# Editing a minibinder against a bacterial DUF3168 protein

The starting design is a 65-residue minibinder modelled against a bacterial DUF3168 domain-containing protein. Its third strand and the following loop lie along the target's strands, while its helix faces an acidic patch and an aromatic cluster. All structures and effects described here are computed, not measured.

Target sequence: MNDYNILQALRGVYVTSTTTTSDNTSYIDPPESFSPYGKPLWFDEDFIPATSDTMGKTKQSGDSDRGIYQITVYTPINVGDYGKSMSDAVSAIKAVFFNGASNVYQGQKVDILDVTAQGQSENESWVRRIISINYLTFSTR

Starting binder: HRRRLRGIAYLSPDGRNIFRYVVDDDGNVLDSEYTRATDDLPISPRTIERLAERYLRRYERYAAQ

Predicted structure:
């Protein structure tokens, strides 16, 4: 199983969202540094494979792999739009990540099982919401 | 005096939440988040460590703005 191919399959779905671009997304290991400064909307990705580096050897050849692709949506604090930009962004992500969505990258298929938008939180500069995307893969190759 | 920040992460006992924190050298929590999963996830300690480091680096980016 190739974690990079899983990540790329997930990214292939992510980039189809109408709200996201390379200019507003903090990707893992980007070729150019990302700065959120001055952006009215930006996203961060996290890749959380459940069986990468497995110390628990419960997997057999041909077992499915699970994990979470996390997209965190950020808008500035005190935007003054009654939460519209955050709501629209979350909706745009959920429009492409839903139960039954799938993608393939370099022969690696990824199926989306569940998508949960978590409760809103904020810090001194940003309002954020985490979108937890549970995915399933198969490693029979 | 520059703060010496650390990232901390752990799984909840039931394996359904990943908690992440940024702390300073006085033990104050500067930021935190959690990620919910729908099932128990067998996430390795090495992956947990990487998530803590990524969270710390993310915090440093937007806190420096």
């Amino acid at each position: 199983m190739n974690d990079y191919n899983i990540l790329q399959a997930l990214r292939g779905v992510y980039v189809t969202s109408t709200t996201t671009t390379s200019d507003n997304t903090s990707y893992i290991d980007p070729p150019e540094s990302f700065s959120p400064y001055g952006k009215p909307l930006w996203f961060d990705e996290d890749f959380i494979p459940a069986t990468s580096d497995t110390m628990g050897k419960t997997k057999q050849s041909g077992d499915s792999d699970r994990g979470i692709y996390q997209i965190t949506v950020y808008t500035p604090i005190n935007v003054g739009d009654y939460g519209k930009s955050m709501s629209d962004a979350v909706s745009a992500i959920k429009a492409v990540f839903f139960n039954g969505a799938s993608n393939v990258y370099q022969g690696q298929k990824v199926d989306i099982l569940d998508v949960t938008a978590q409760g809103q939180s904020e810090n001194e500069s940003w309002v954020r919401r985490i979108i937890s995307i549970n995915y399933l893969t198969f490693s029979t190759r | 005096h520059r703060r010496r920040l650390r990232g901390i992460a752990y799984l909840s006992p039931d394996g359904r939440n990943i908690f992440r924190y940024v702390v300073d050298d006085d033990g104050n929590v500067l930021d935190s988040e959690y990620t919910r999963a729908t099932d128990d996830l067998p996430i390795s300690p090495r992956t947990i460590e990487r998530l803590a480091e990524r969270y710390l680096r993310r915090y440093e980016r937007y806190a420096a703005q």

Each variant is made from, and compared with, the parent, meaning the best design up to that point.

## 1. Tyr34Trp/Asp39Gly

This pair comes out behind in the prediction. On the third strand, Trp34 keeps the backbone hydrogen bond to target Gln118, but glycine in the loop gives up Asp39's salt bridge to target Arg66. Binder Arg36 also loses its backbone bond to target Ser132. The missing bridge is a plausible cause, though the edits are not separated.

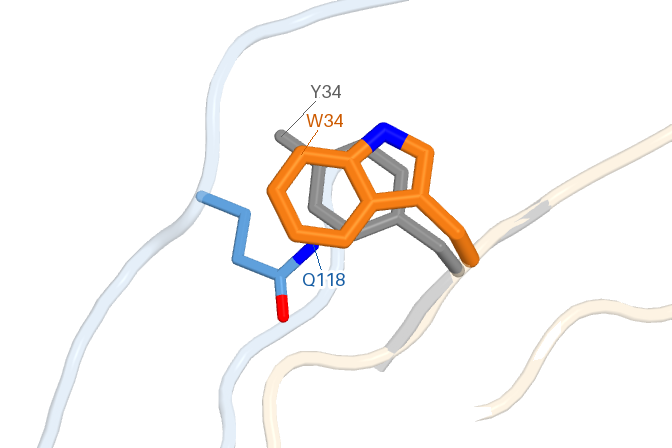
Tyr34Trp beside target Gln118, with the old side chain gray, the new one orange and target residues blue. In every panel, a dashed line is a polar contact in that particular model; the text follows the consensus of the predictions, so the two can differ.

## 2. Thr38Ser/Leu41Glu

Predicted affinity is much lower, and the model cannot place the binder reliably. In the parent's loop, Thr38 rests against target Asp114, and Leu41 against target Ala50, Arg66 and Ile68. A carboxylate probably suits that largely nonpolar pocket poorly, but the serine may contribute too.

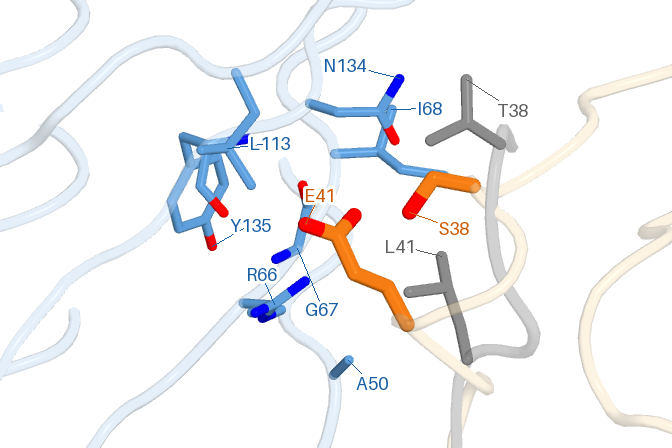
Leu41Glu and Thr38Ser with target residues including Ala50, Arg66, Ile68 and Asn134.

## 3. Glu33Arg

The variant underperforms badly in silico. Glu33, on the third strand, hydrogen-bonds to target Gln70 and lies near the like-charged target Asp46. Arginine forms salt bridges to target Asp44 and Asp46, but approaches target Arg128. The pose shifts, and binder Arg20, Arg36 and Arg54 lose bonds. The new bridges seem to come at the expense of the surrounding network.

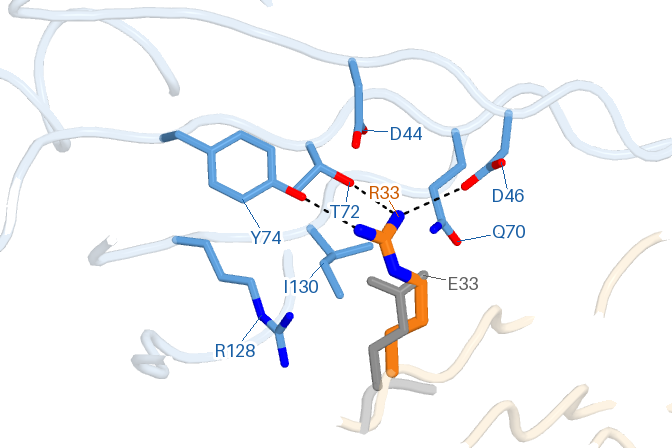
Glu33Arg with target Asp44, Asp46, Gln70 and Arg128.

## 4. Arg58Gln

By the model, this variant is far less likely to bind, and no dependable complex emerges. From the helix, Arg58 forms salt bridges with target Asp44 and Asp46 and a hydrogen bond with target Tyr74. Glutamine is shorter and neutral, which suggests that the acidic patch needs a positive partner here.

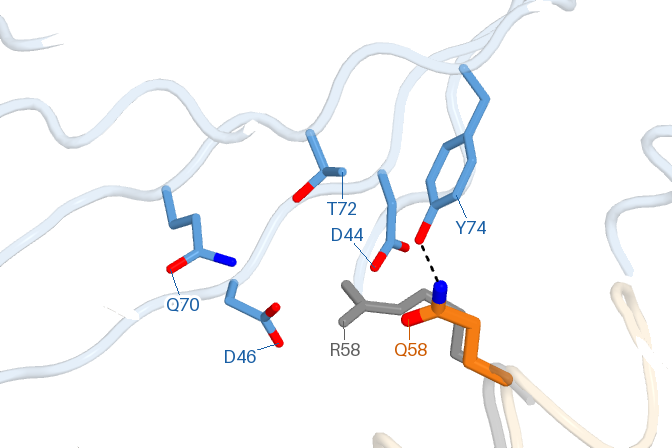
Arg58Gln with target Asp44, Asp46 and Tyr74.

## 5. Leu51Gln

Predicted affinity decreases sharply, leaving the binding geometry uncertain. The helix's Leu51 lies against target Ile48. A polar amide may be unwelcome beside that hydrophobic side chain, or may disturb the binder's own packing.

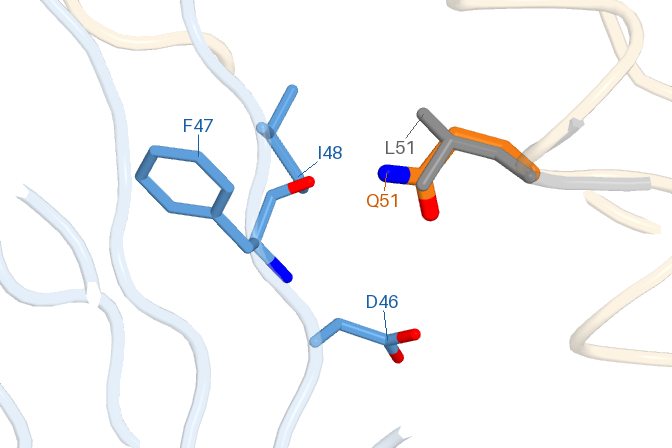
Leu51Gln laid onto the parent's pose, with target Asp46, Phe47 and Ile48.

## 6. Tyr62Arg

The edit comes out far behind in the prediction, with no trustworthy placement. Near the helix's end, Tyr62 nestles among target Trp42, Tyr74 and Trp126 and hydrogen-bonds to target Arg128. Arginine removes the ring and could bring like charges together, either of which might explain the drop.

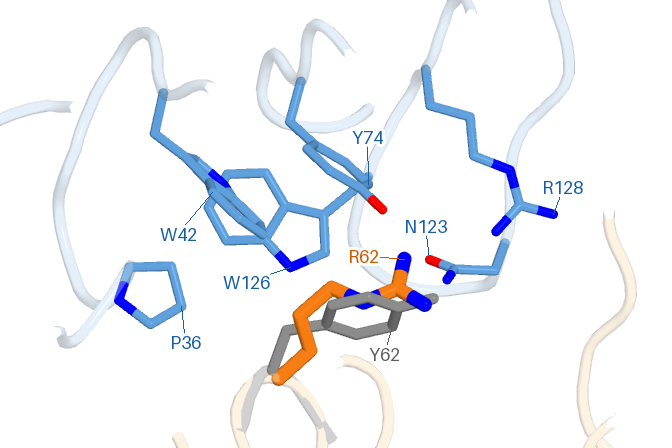
Tyr62Arg laid onto the parent's pose, with target Trp42, Tyr74, Trp126 and Arg128.

## 7. Ile43Pro

This variant strongly underperforms in silico, and the model settles on no clear arrangement. Ile43 only grazes target Ile48 and Ala50, so its contacts do not explain the result. Proline may distort the binder's loop.

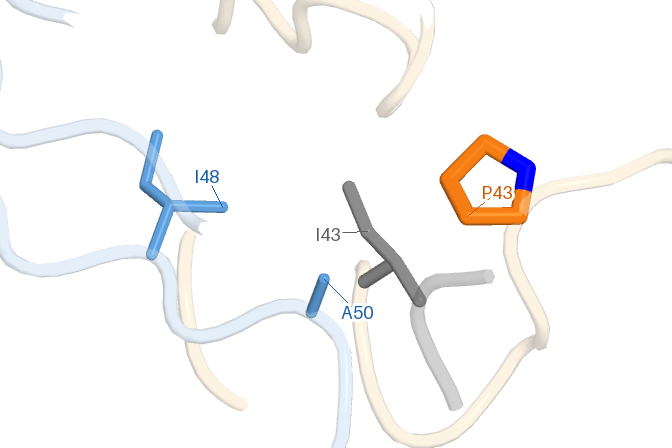
Ile43Pro laid onto the parent's pose, with target Ile48 and Ala50.

## 8. Arg54Glu

Predicted affinity is far lower, and the docking becomes unreliable. Arg54 reaches from the helix to form salt bridges with target Asp44 and Asp46, and hydrogen bonds with the backbone of target Ser26 and Glu45. Reversing its charge probably turns attraction into repulsion.

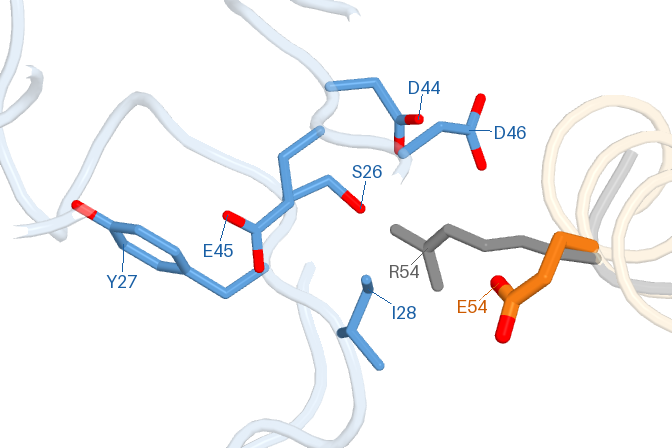
Arg54Glu laid onto the parent's pose, with target Ser26, Asp44, Glu45 and Asp46.

## 9. Thr38Val

The model rates this variant less likely to bind. Valine keeps the loop's contact with target Asp114 and adds packing and a backbone bond with target Asn134, but binder Arg36 loses its backbone bond to target Ser132. The side chains are similar in shape, so threonine's hydroxyl may simply suit these polar neighbours better.

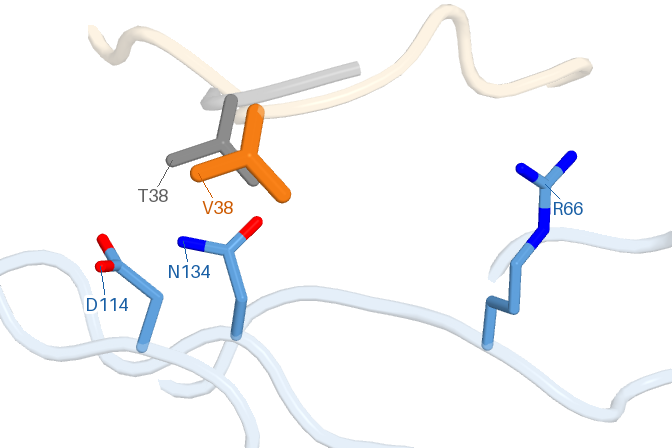
Thr38Val with target Arg66, Asp114 and Asn134.

## 10. Ser44Gln/Arg58Tyr

Together these come out well behind in the prediction, without a credible complex. The loop's Ser44 only brushes target Asp53, whereas Arg58 engages the acidic patch. Losing that charge is the likelier cause, in line with variant 4, although Gln44 cannot be cleared.

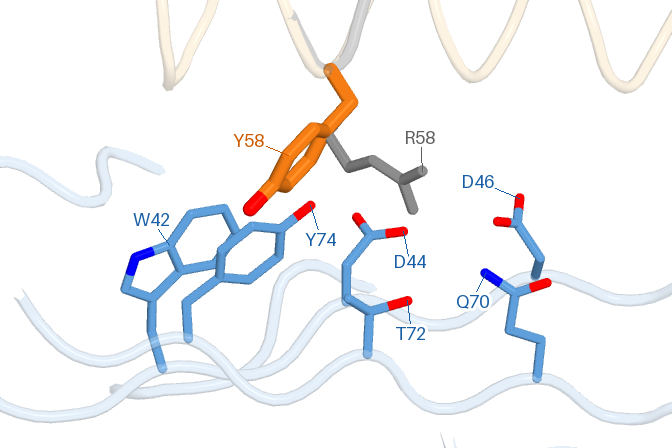
Arg58Tyr laid onto the parent's pose, with target Asp44, Asp46 and Tyr74.

## 11. Asp31Phe/Arg61Met

Predicted affinity decreases. The helix's Arg61 had little contact, and methionine now fits against target Ser26, Phe34, Pro36 and Trp42. On the third strand, Phe31 leans on target Arg128 where Asp31 made a salt bridge, and binder Glu33 takes over that pairing. The added packing may not repay the loss of Asp31, but neither edit is tested alone.

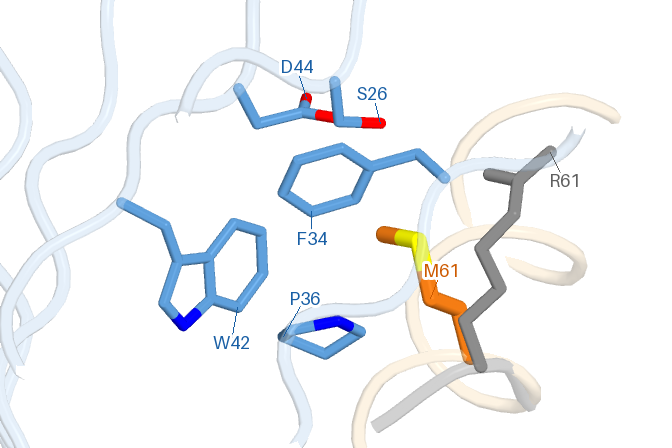
Arg61Met with target Ser26, Phe34, Pro36 and Trp42.

## 12. Arg58Lys

The variant outperforms the parent in silico. Lysine keeps the salt bridge to target Asp44 and the hydrogen bond to target Tyr74, while dropping the bridge to target Asp46. Elsewhere, binder Asp31 bonds to target Asn123 and binder Tyr62 meets target Ser26. Charge appears to be what matters, and a slimmer cation may let the neighbours settle. Lys58 is carried forward.

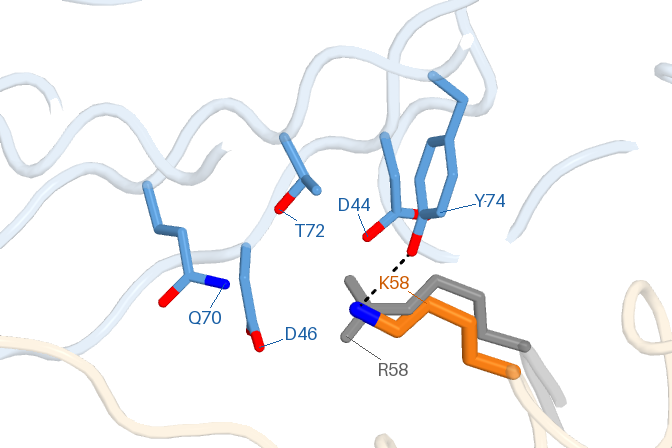
Arg58Lys with target Asp44, Asp46 and Tyr74.

## 13. Asp40Ser/Pro42Ser

Predicted affinity is higher. Asp40 had no stable partner, and Ser40 lightly contacts target Thr51, Ser52 and Asp53. Ser42 keeps proline's backbone bond to target Thr51, and binder Thr47 gains contact with target Pro49. Less negative charge near Asp53 or a more flexible loop could be responsible, but the contacts do not decide it. Both serines join the parent.

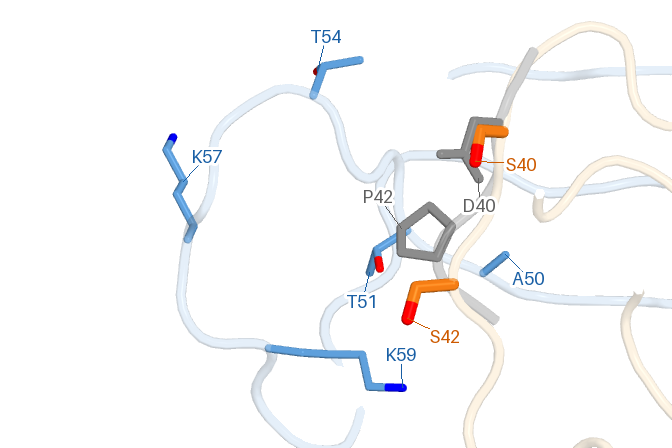
Pro42Ser and Asp40Ser with target residues including Ala50, Thr51 and Thr54.

## 14. Asp31Ile/Tyr62His

This pair is much less likely to bind, by the model. Ile31 loses the salt bridge to target Arg128. His62 loses tyrosine's hold in the parent on target Pro36, Trp42 and Tyr37, and neither new residue finds a steady partner. The pose shifts and other contacts break. Both losses probably matter, in unknown shares.

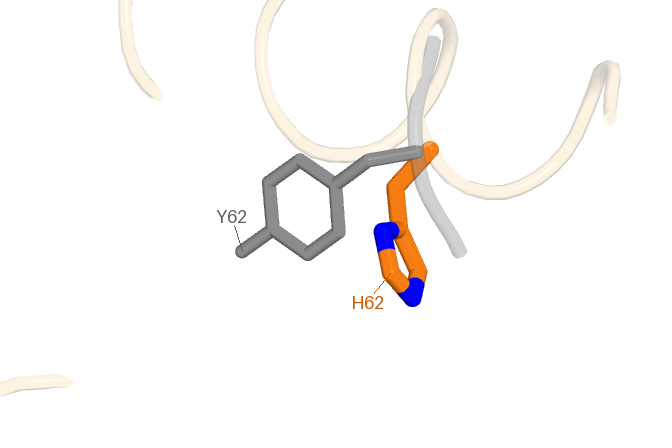
Tyr62His with the old binder laid onto the new pose, and no target residue near enough to draw.

## 15. Leu51Ala

Predicted affinity is essentially unchanged, and the parent keeps leucine. Alanine gives up the contact with target Ile48, while binder Arg61 gains a bond to the backbone of target Pro31. Leucine's bulk seems dispensable here, so the trouble in variant 5 more likely came from introducing glutamine.

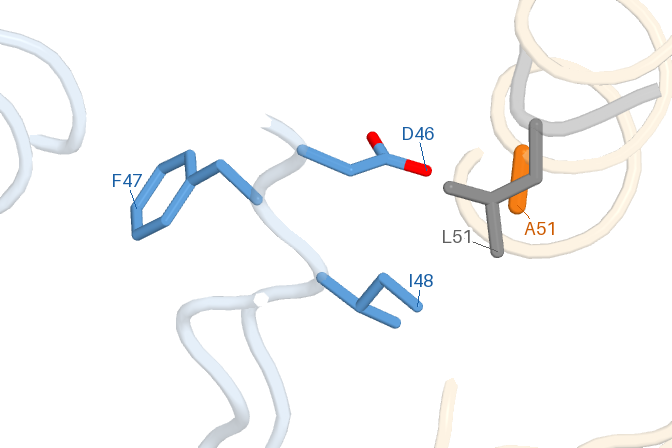
Leu51Ala with target Asp46, Phe47 and Ile48.

## 16. Glu33Asp/Asp39Asn

The pair underperforms in silico. The shorter Asp33 still touches target Ile130 but no longer bonds to target Gln70, and binder Arg20 loses its Gln70 bond too. Neutral Asn39 gives up the salt bridge to target Arg66. Lost reach, lost charge or both could account for this.

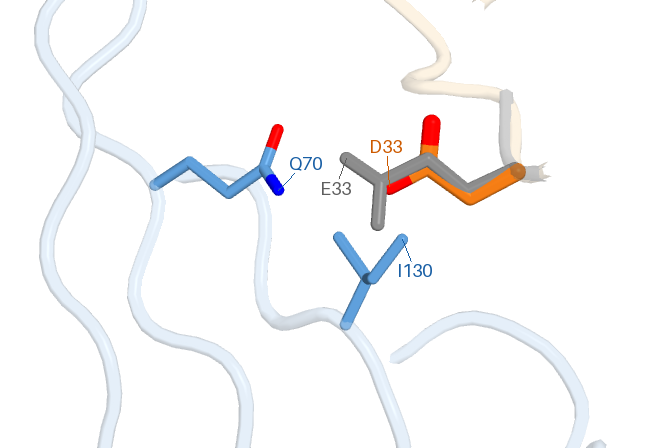
Glu33Asp with target Gln70 and Ile130.

## 17. Leu41Thr

This edit comes out behind in the prediction. The loop's Leu41 sits against target Ala50 and Ile68, whereas threonine only skims Ala50. Together with variant 2, this suggests that the pocket prefers a sizeable nonpolar side chain.

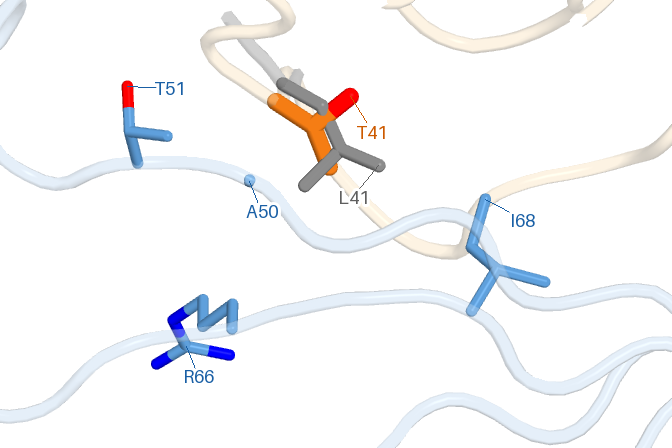
Leu41Thr with target Ala50, Thr51, Arg66 and Ile68.

## 18. Ala63Val

Predicted affinity increases. At the helix's end, Ala63 made only glancing contact with target Tyr37. Valine lies against target Asn123 and Glu124 and makes a backbone bond to target Ser125. Binder Asp31 also engages Asn123, and binder Arg50 bonds to the backbone of target Phe47. The extra bulk may seat the helix against this target loop. Val63 is kept.

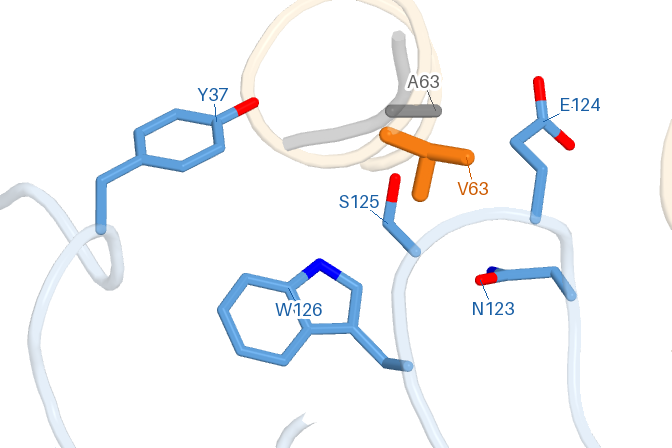
Ala63Val with target Tyr37, Asn123, Glu124 and Ser125.

## The resulting design

The best design is variant 18, carrying Asp40Ser/Pro42Ser/Arg58Lys/Ala63Val. It comes out far ahead of the start in the prediction, with a confidently modelled interface.

Final binder: HRRRLRGIAYLSPDGRNIFRYVVDDDGNVLDSEYTRATDSLSISPRTIERLAERYLRKYERYVAQ

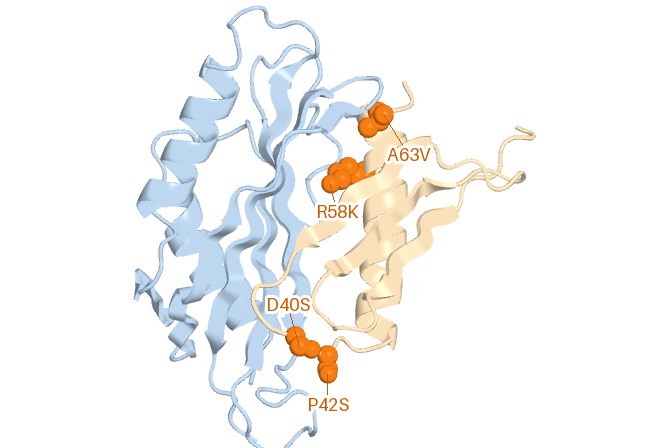
The final complex, with the target pale blue, the binder pale orange and side chains that differ from the start as orange spheres.

## What this target wants

On the helix, the predictions favor positive side chains at binder positions 54 and 58, facing the patch around target Asp44, with lysine preferred at 58. They also favor tyrosine at 62 against target Trp42 and its neighbours, and valine over alanine at 63. Position 51 accepts leucine or alanine.

Along the third strand, the modelled interface rests on backbone bonds from binder positions 32, 34 and 36, with Glu33 reaching target Gln70. In the loop, it favors Thr38 beside target Asp114 and Asn134, Leu41 against target Ala50 and Ile68, and the serine pair at 40 and 42. Binder Asp31 and Asp39, opposite target Arg128 and Arg66, look worth keeping, though each was only changed alongside another edit.

The predictions argue against removing the helix's charges at 54 and 58, placing arginine at 33 or 62, polar side chains at 41 or 51, and proline at 43. New contacts did not always help, particularly when existing bonds were lost along the way.